# A minibinder against an Erysipelothrix glyoxalase family protein

The starting design was a 70-residue minibinder that laid its first helix across the strands of a glyoxalase family protein from Erysipelothrix.

Target sequence, possibly one domain of the protein: MKLTPNLMVTNVNESILFYQEVLNMAVYDKVETESAAIFAILGIGETTLMLEEKEALIEEYPSLKTDSIKPSLTLFIKVEDVEAEYERLKTHPNLVKTLHKTFYDTWEFALTDPDGVVITLAGGPYETGEN

Starting binder: QFPRSKADPFQQAKAIFIRGKATLKNPTAENIARGKRLLRELQALPPKARGTRVRRLKRLIREAEAEYAQ

In silico complex, binder last:
Amino acid sequence: MKLTPNLMVTNVNESILFYQEVLNMAVYDKVETESAAIFAILGIGETTLMLEEKEALIEEYPSLKTDSIKPSLTLFIKVEDVEAEYERLKTHPNLVKTLHKTFYDTWEFALTDPDGVVITLAGGPYETGEN
Amino acid sequence: QFPRSKADPFQQAKAIFIRGKATLKNPTAENIARGKRLLRELQALPPKARGTRVRRLKRLIREAEAEYAQ
Repeated sequence: MKLTPNLMVTNVNESILFYQEVLNMAVYDKVETESAAIFAILGIGETTLMLEEKEALIEEYPSLKTDSIKPSLTLFIKVEDVEAEYERLKTHPNLVKTLHKTFYDTWEFALTDPDGVVITLAGGPYETGEN
Repeated sequence: QFPRSKADPFQQAKAIFIRGKATLKNPTAENIARGKRLLRELQALPPKARGTRVRRLKRLIREAEAEYAQ
């Protein structure tokens, strides 16, 4: 079984830039009209994400109709070196939670994407100085 | 089968269908021809990846042809 989120977004190009910057994702495909990008497939390794413009997605699924995007999910993403990612991202304007240790010895920090999806980056202990 | 695309065949089928739907909203002769090329791309994908999208894109092409003819 494979899971690929398809996120409702207000501006596909803005969301592409966010996920490229925060998650180092590449654009695998992008669908544009004359006026706007309406769909994109992003990926890094085996992990993929889809972005679909709000009106295009509501046309496909009318039950998703909304006046404003109100995310009901978060993305929890395990990364190899969470401390290195935090050093890179700690000044990002979308940062909403600084790097912190959980009660089960993981380290996490979080940003919001342009439409309010919480992106948590998490990792195990940093082993600086051992290698 | 398919090129060294990083998107899987299901993701490719979704992108082709969305592109075709957007193109056919403006049913010019050129855009109908583009829709037909996208249908051929979709038909080249594995059957389980493309699902009902072949039938749905054929319907959109026919609707665009009818609108163009008026």

Binder Q11, K14, A15 and I18 covered a largely nonpolar surface formed by target V31, I38, F39, I41, T48 and M50. Around it, binder R19 formed a salt bridge with target D29, K14 with target E52 and E60, and K21 and K25 with target E59. In the binder's leading loop, K6 touched target Y28 and A7 touched target I41.

All structures and changes in binding were predicted, not measured. Each mutant was built on and compared with the reference, the best design up to that point.

## The face of helix 1

K6G with I18T gave about the same predicted binding as the reference, which was retained. Glycine nearly lost touch with target Y28, while threonine kept isoleucine's contacts with target V31, I38 and F39. Its similarly branched shape probably suited that surface.

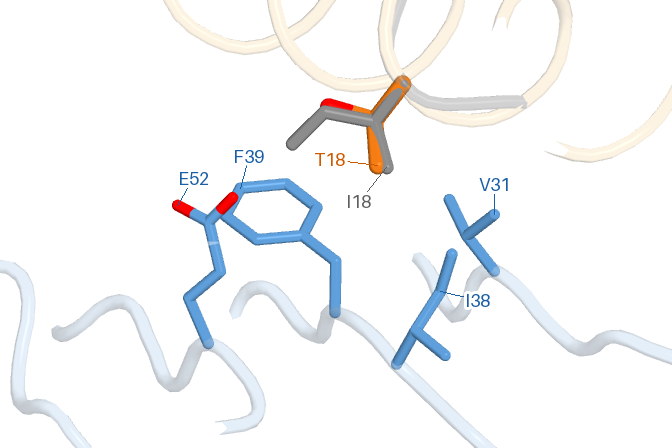
I18T near target V31, I38 and F39, with the old side chain gray, the new one orange and target residues blue. Dashes in these pictures mark polar contacts in a single prediction; the description keeps to bonds found in a majority of the models.

For K6A, Q11Y, Q12F and A22F, the predicted call was far worse. The phenylalanines added packing against target D29, T33, I38 and A56, but A6 left target Y28, and Y11 lost glutamine's hydrogen bond and packing with target T48. The added aromatic surface apparently could not compensate.

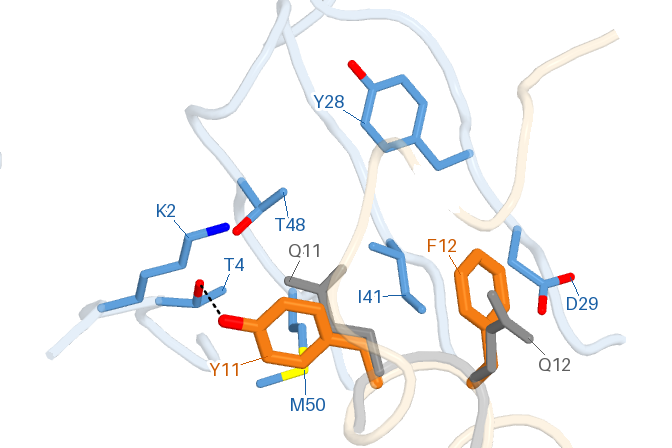
Q11Y and Q12F near target T4, D29, I41 and T48.

Q11M, K14S, I18Q and K25F were flagged for a large predicted affinity loss. The mutant could not be placed reliably, so its contacts were unknown. Removing the lysines that had paired with target E52, E59 and E60, while making position 18 polar, plausibly cost both attraction and packing.

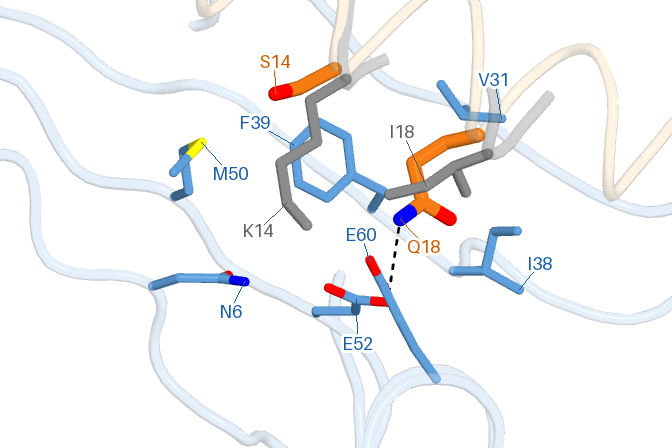
I18Q and K14S with target V31, F39, E52 and E60.

K14E with K21H was a large predicted regression from the reference. Binder E14 still touched target F39 but put negative charge beside target E52 and E60, lysine's former partners. H21 touched target E59 without the salt bridge. Both changes suggested that this acidic patch preferred positive neighbours.

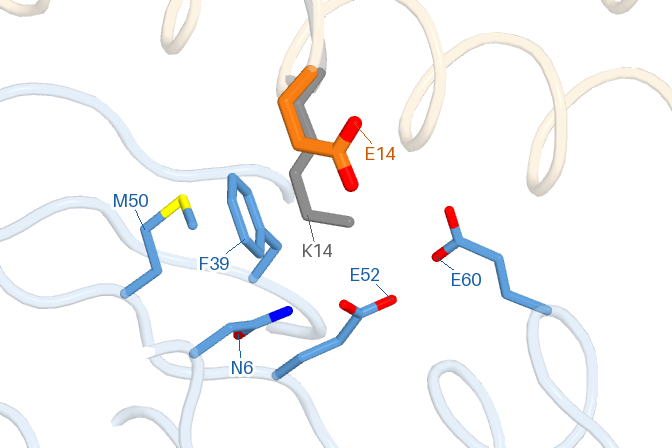
K14E near target F39, E52 and E60.

## Helix 3 and the adjoining loop

K48E with R53Y was predicted to be better, and this mutant became the reference. Neither position contacted the target steadily, before or after. Target E60 exchanged its salt bridge with binder K14 for one with binder R56, but the contacts did not clearly explain the gain.

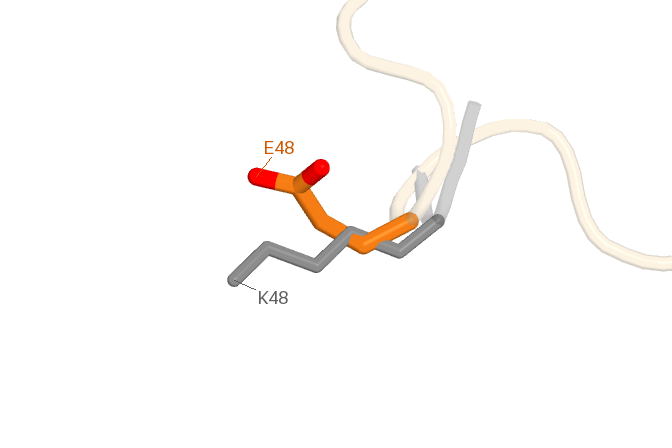
K48E, with no target residue close enough to be drawn.

## The target strands and the binder's leading loop

K6P with A15R carried a flag for a large loss of predicted affinity. Proline only grazed target Y28. R15 kept alanine's contact with target F39 and paired with target D29, but binder R19 lost its own bridge to that aspartate. The new arginine seemed to compete for an occupied partner.

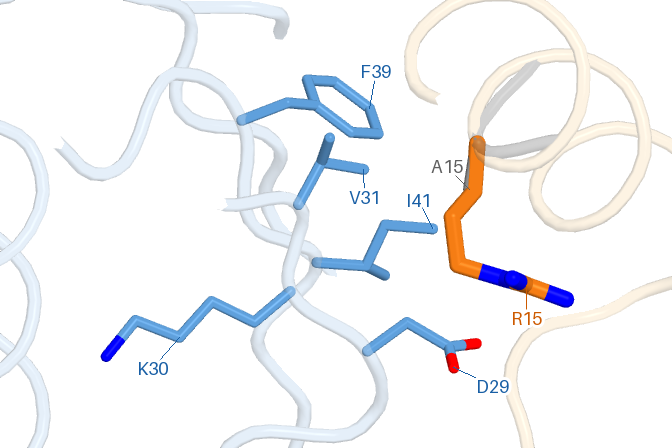
A15R near target D29 and F39.

K6W with I18H fell far behind the reference in predicted binding. Tryptophan added target I41 to the Y28 contact, and histidine traded packing on target I38 for a hydrogen bond to E52. Binder K14 regained target E60, but binder A7, Q11 and K14 lost packing on I41, T48 and M50, respectively. The rings may have unsettled the helix.

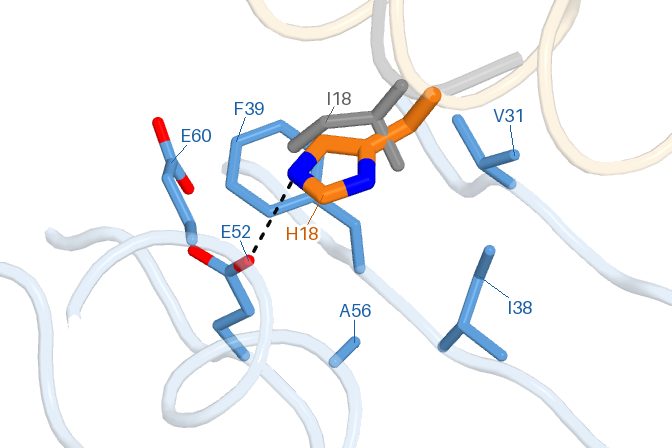
I18H near target V31, I38, F39 and E52.

For F2Y, P3L, F10Q and Q11L, the predicted call was better, and all were carried forward. L11 gave up glutamine's hydrogen bonds to target T4 and T48 and nestled against T4, I41, T48 and M50, a surface chemically suited to leucine. Unlike proline, L3 reached target Y28, while binder R4 gained a backbone hydrogen bond with Y28 and a salt bridge with target D29. Positions 2 and 10 still made no steady contact.

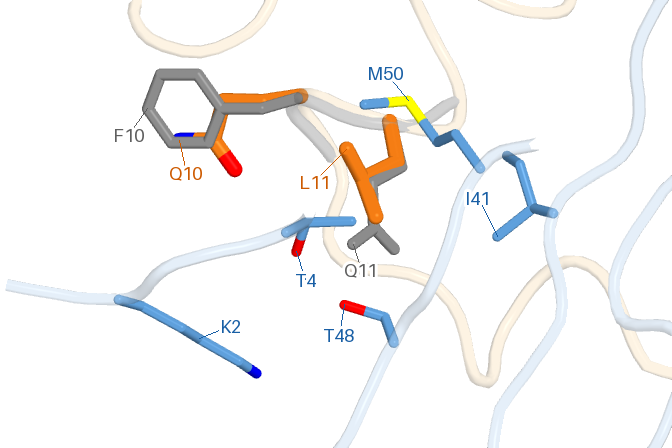
Q11L and F10Q near target T4, I41, T48 and M50.

The reversions L3P and L11Q were flagged for a predicted affinity loss. Glutamine recovered its hydrogen bonds but lacked leucine's packing on target T48 and M50. Proline lost target Y28, and binder R4 lost its new interactions. At least one of these positions therefore mattered, though their effects were not separated.

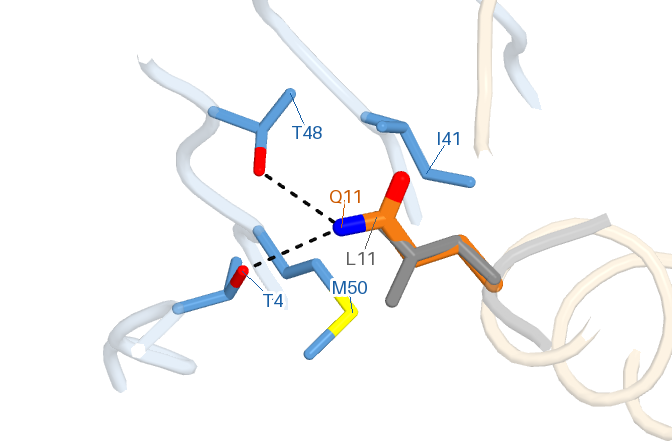
L11Q near target T4, I41, T48 and M50.

## The acidic patch and the strand around target Y28

L3M, K21F, A22N and K25E produced a large predicted regression. Methionine preserved the contact with target Y28, and N22 hydrogen-bonded to the backbone of target E32, where alanine had only skimmed the nearby surface. Positions 21 and 25, however, lost all steady contact. Their missing salt bridges to target E59 were the likeliest cause.

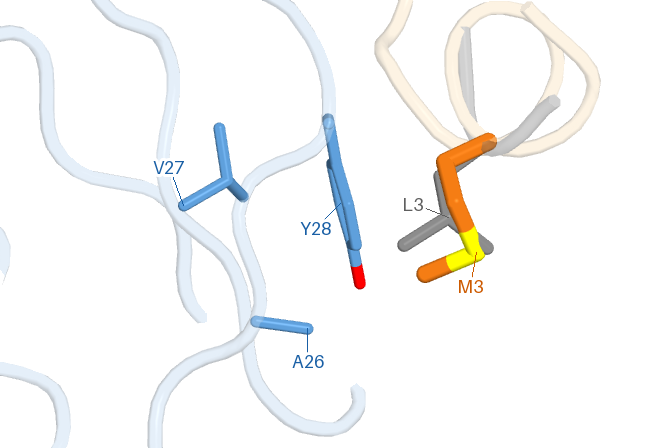
L3M near target A26, V27 and Y28.

L3I, K6F, L11F and K14Y came out worse in the prediction. I3 exchanged packing on target Y28 for a backbone hydrogen bond, and F6 stayed against Y28. F11 lost target I41, while Y14 left target M50 and hydrogen-bonded to E52. Binder I18 also shifted from target F39 to E60, suggesting that the larger rings disturbed the central fit.

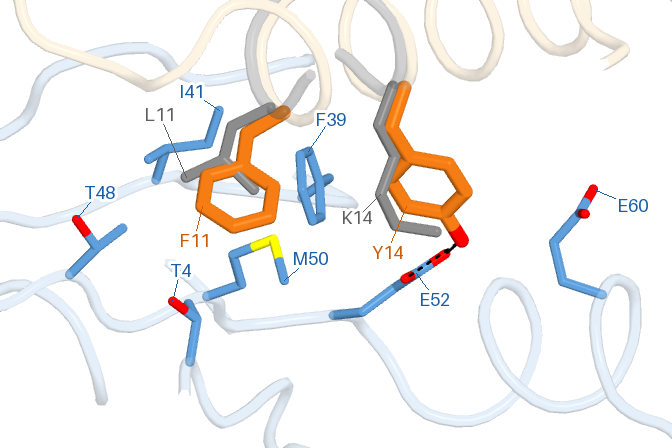
K14Y and L11F near target F39, I41, M50 and E52.

L3D with Y68F was flagged for a predicted affinity gain and became the reference. Aspartate kept little of leucine's contact with target Y28, but binder Y2 now lay against that ring, spanning target V27 through K30. Position 68 had no steady contact in either form. The gain may have come from loop rearrangement, although neither mutation was tested alone.

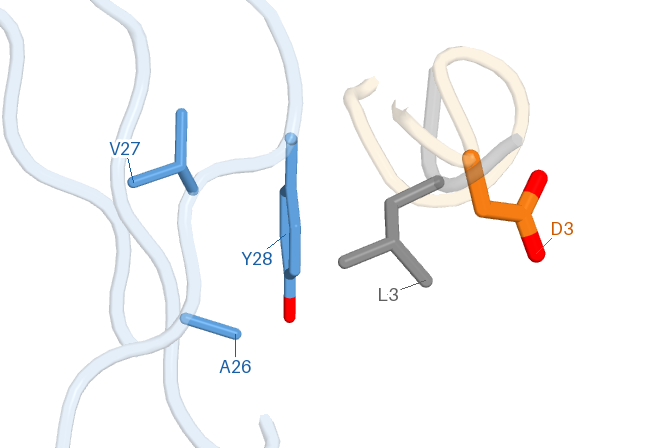
L3D near target A26, V27 and Y28.

## Around target D29

Y2E, K14W, R19F and K21R were predicted to regress sharply. E2 lost tyrosine's contacts along the target strand, and W14 replaced lysine's salt bridges to target E52 and E60 with packing and a hydrogen bond to E52. F19 kept target V31 but lost arginine's links to D29 and the K30 backbone. An added bridge from R21 to target E60 apparently could not offset these losses.

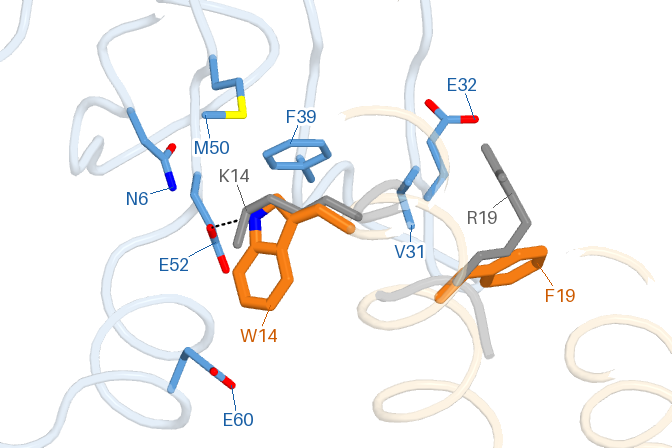
K14W and R19F near target V31, F39, E52 and E60.

For S5E, A7L, R34E and V54A, the computed call was far worse. Leucine touched target Y28 and I41 as alanine had, and the other positions never made steady contact, so the contacts left the result unexplained. Added negative charge facing an acidic site, or poorer packing within the binder, might have contributed.

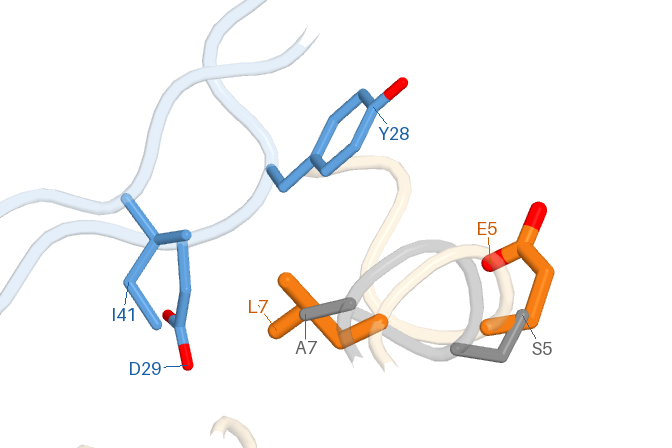
A7L and S5E near target Y28, D29 and I41.

R4N with K21R drew a flag for lower predicted affinity. R21 kept lysine's bridge to target E59 and added bridges to E52 and E60. N4 made a backbone hydrogen bond with target Y28 but lost arginine's bridge to D29, and binder I18 left target V31. Those losses may have outweighed the extra charge pairing.

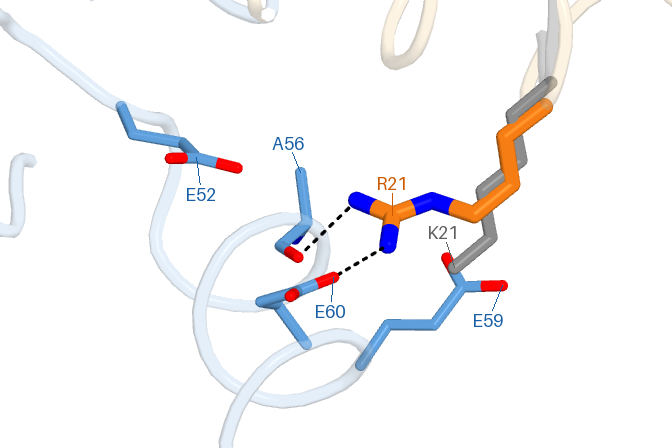
K21R near target E52, A56, E59 and E60.

K6L with R19Y was a large step back from the reference in modelled binding. Leucine retained lysine's contact with target Y28. Tyrosine kept target V31 but lost arginine's D29 salt bridge and K30 backbone hydrogen bond. Binder I18 also lost V31, and binder K21 its bridge to target E59, suggesting that R19 had helped position the helix.

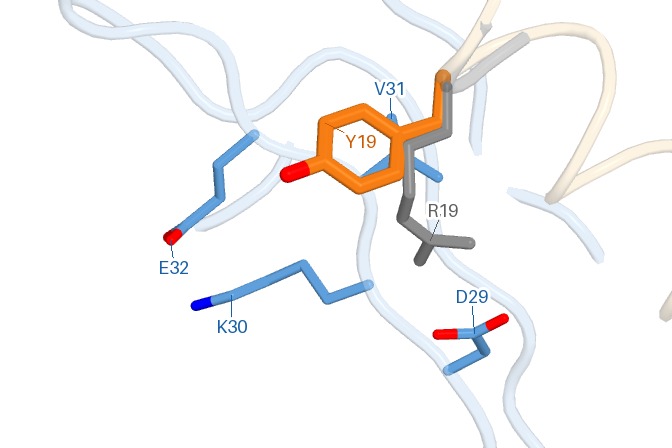
R19Y near target D29, K30 and V31.

Y2W with R19W was predicted to be far worse. W2 kept tyrosine's contacts except target Y28, and W19 retained only target V31. Every aromatic tried at position 19 had thus lost arginine's polar links in a much poorer mutant, though always alongside other mutations.

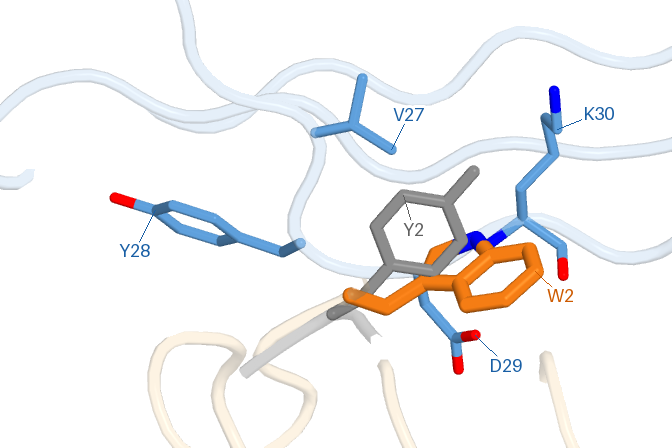
Y2W near target V27, Y28, D29 and K30.

## The whole interface

The best design carried F2Y, P3D, F10Q, Q11L, K48E, R53Y and Y68F. It was predicted to bind far better than the start, with a confidently modelled interface that also paired binder D8 with target K2.

Final binder: QYDRSKADPQLQAKAIFIRGKATLKNPTAENIARGKRLLRELQALPPEARGTYVRRLKRLIREAEAEFAQ

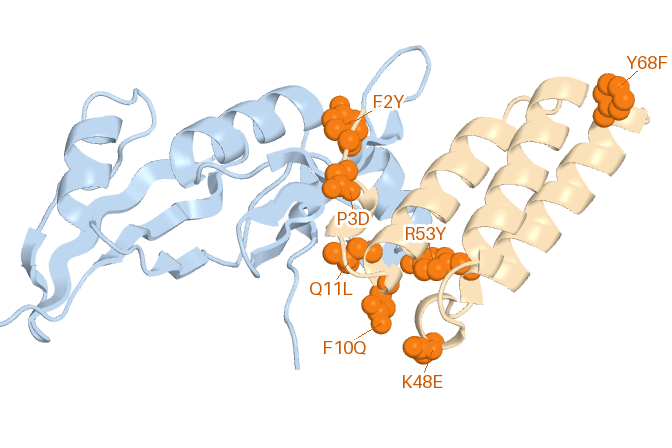
The final complex, with the target pale blue, the binder pale orange and side chains that differ from the start as orange spheres.

The predictions favored compact packing surrounded by positive charge, although mutations came in groups and individual roles remained inferences. At the centre, binder L11 suited target T4, I41, T48 and M50, small A15 suited target F39, and branched I18 suited target V31, I38 and F39, with threonine apparently tolerated. At the edges, the predictions favored binder R4 and R19 beside target D29, lysines at binder positions 14, 21 and 25 beside the target's glutamates, and binder Y2 along the strand bearing target Y28. They disfavored aromatic rings at binder positions 11, 14, 18 and 19, neutral or acidic replacements for the salt-bridging arginines and lysines, and new contacts that displaced established ones.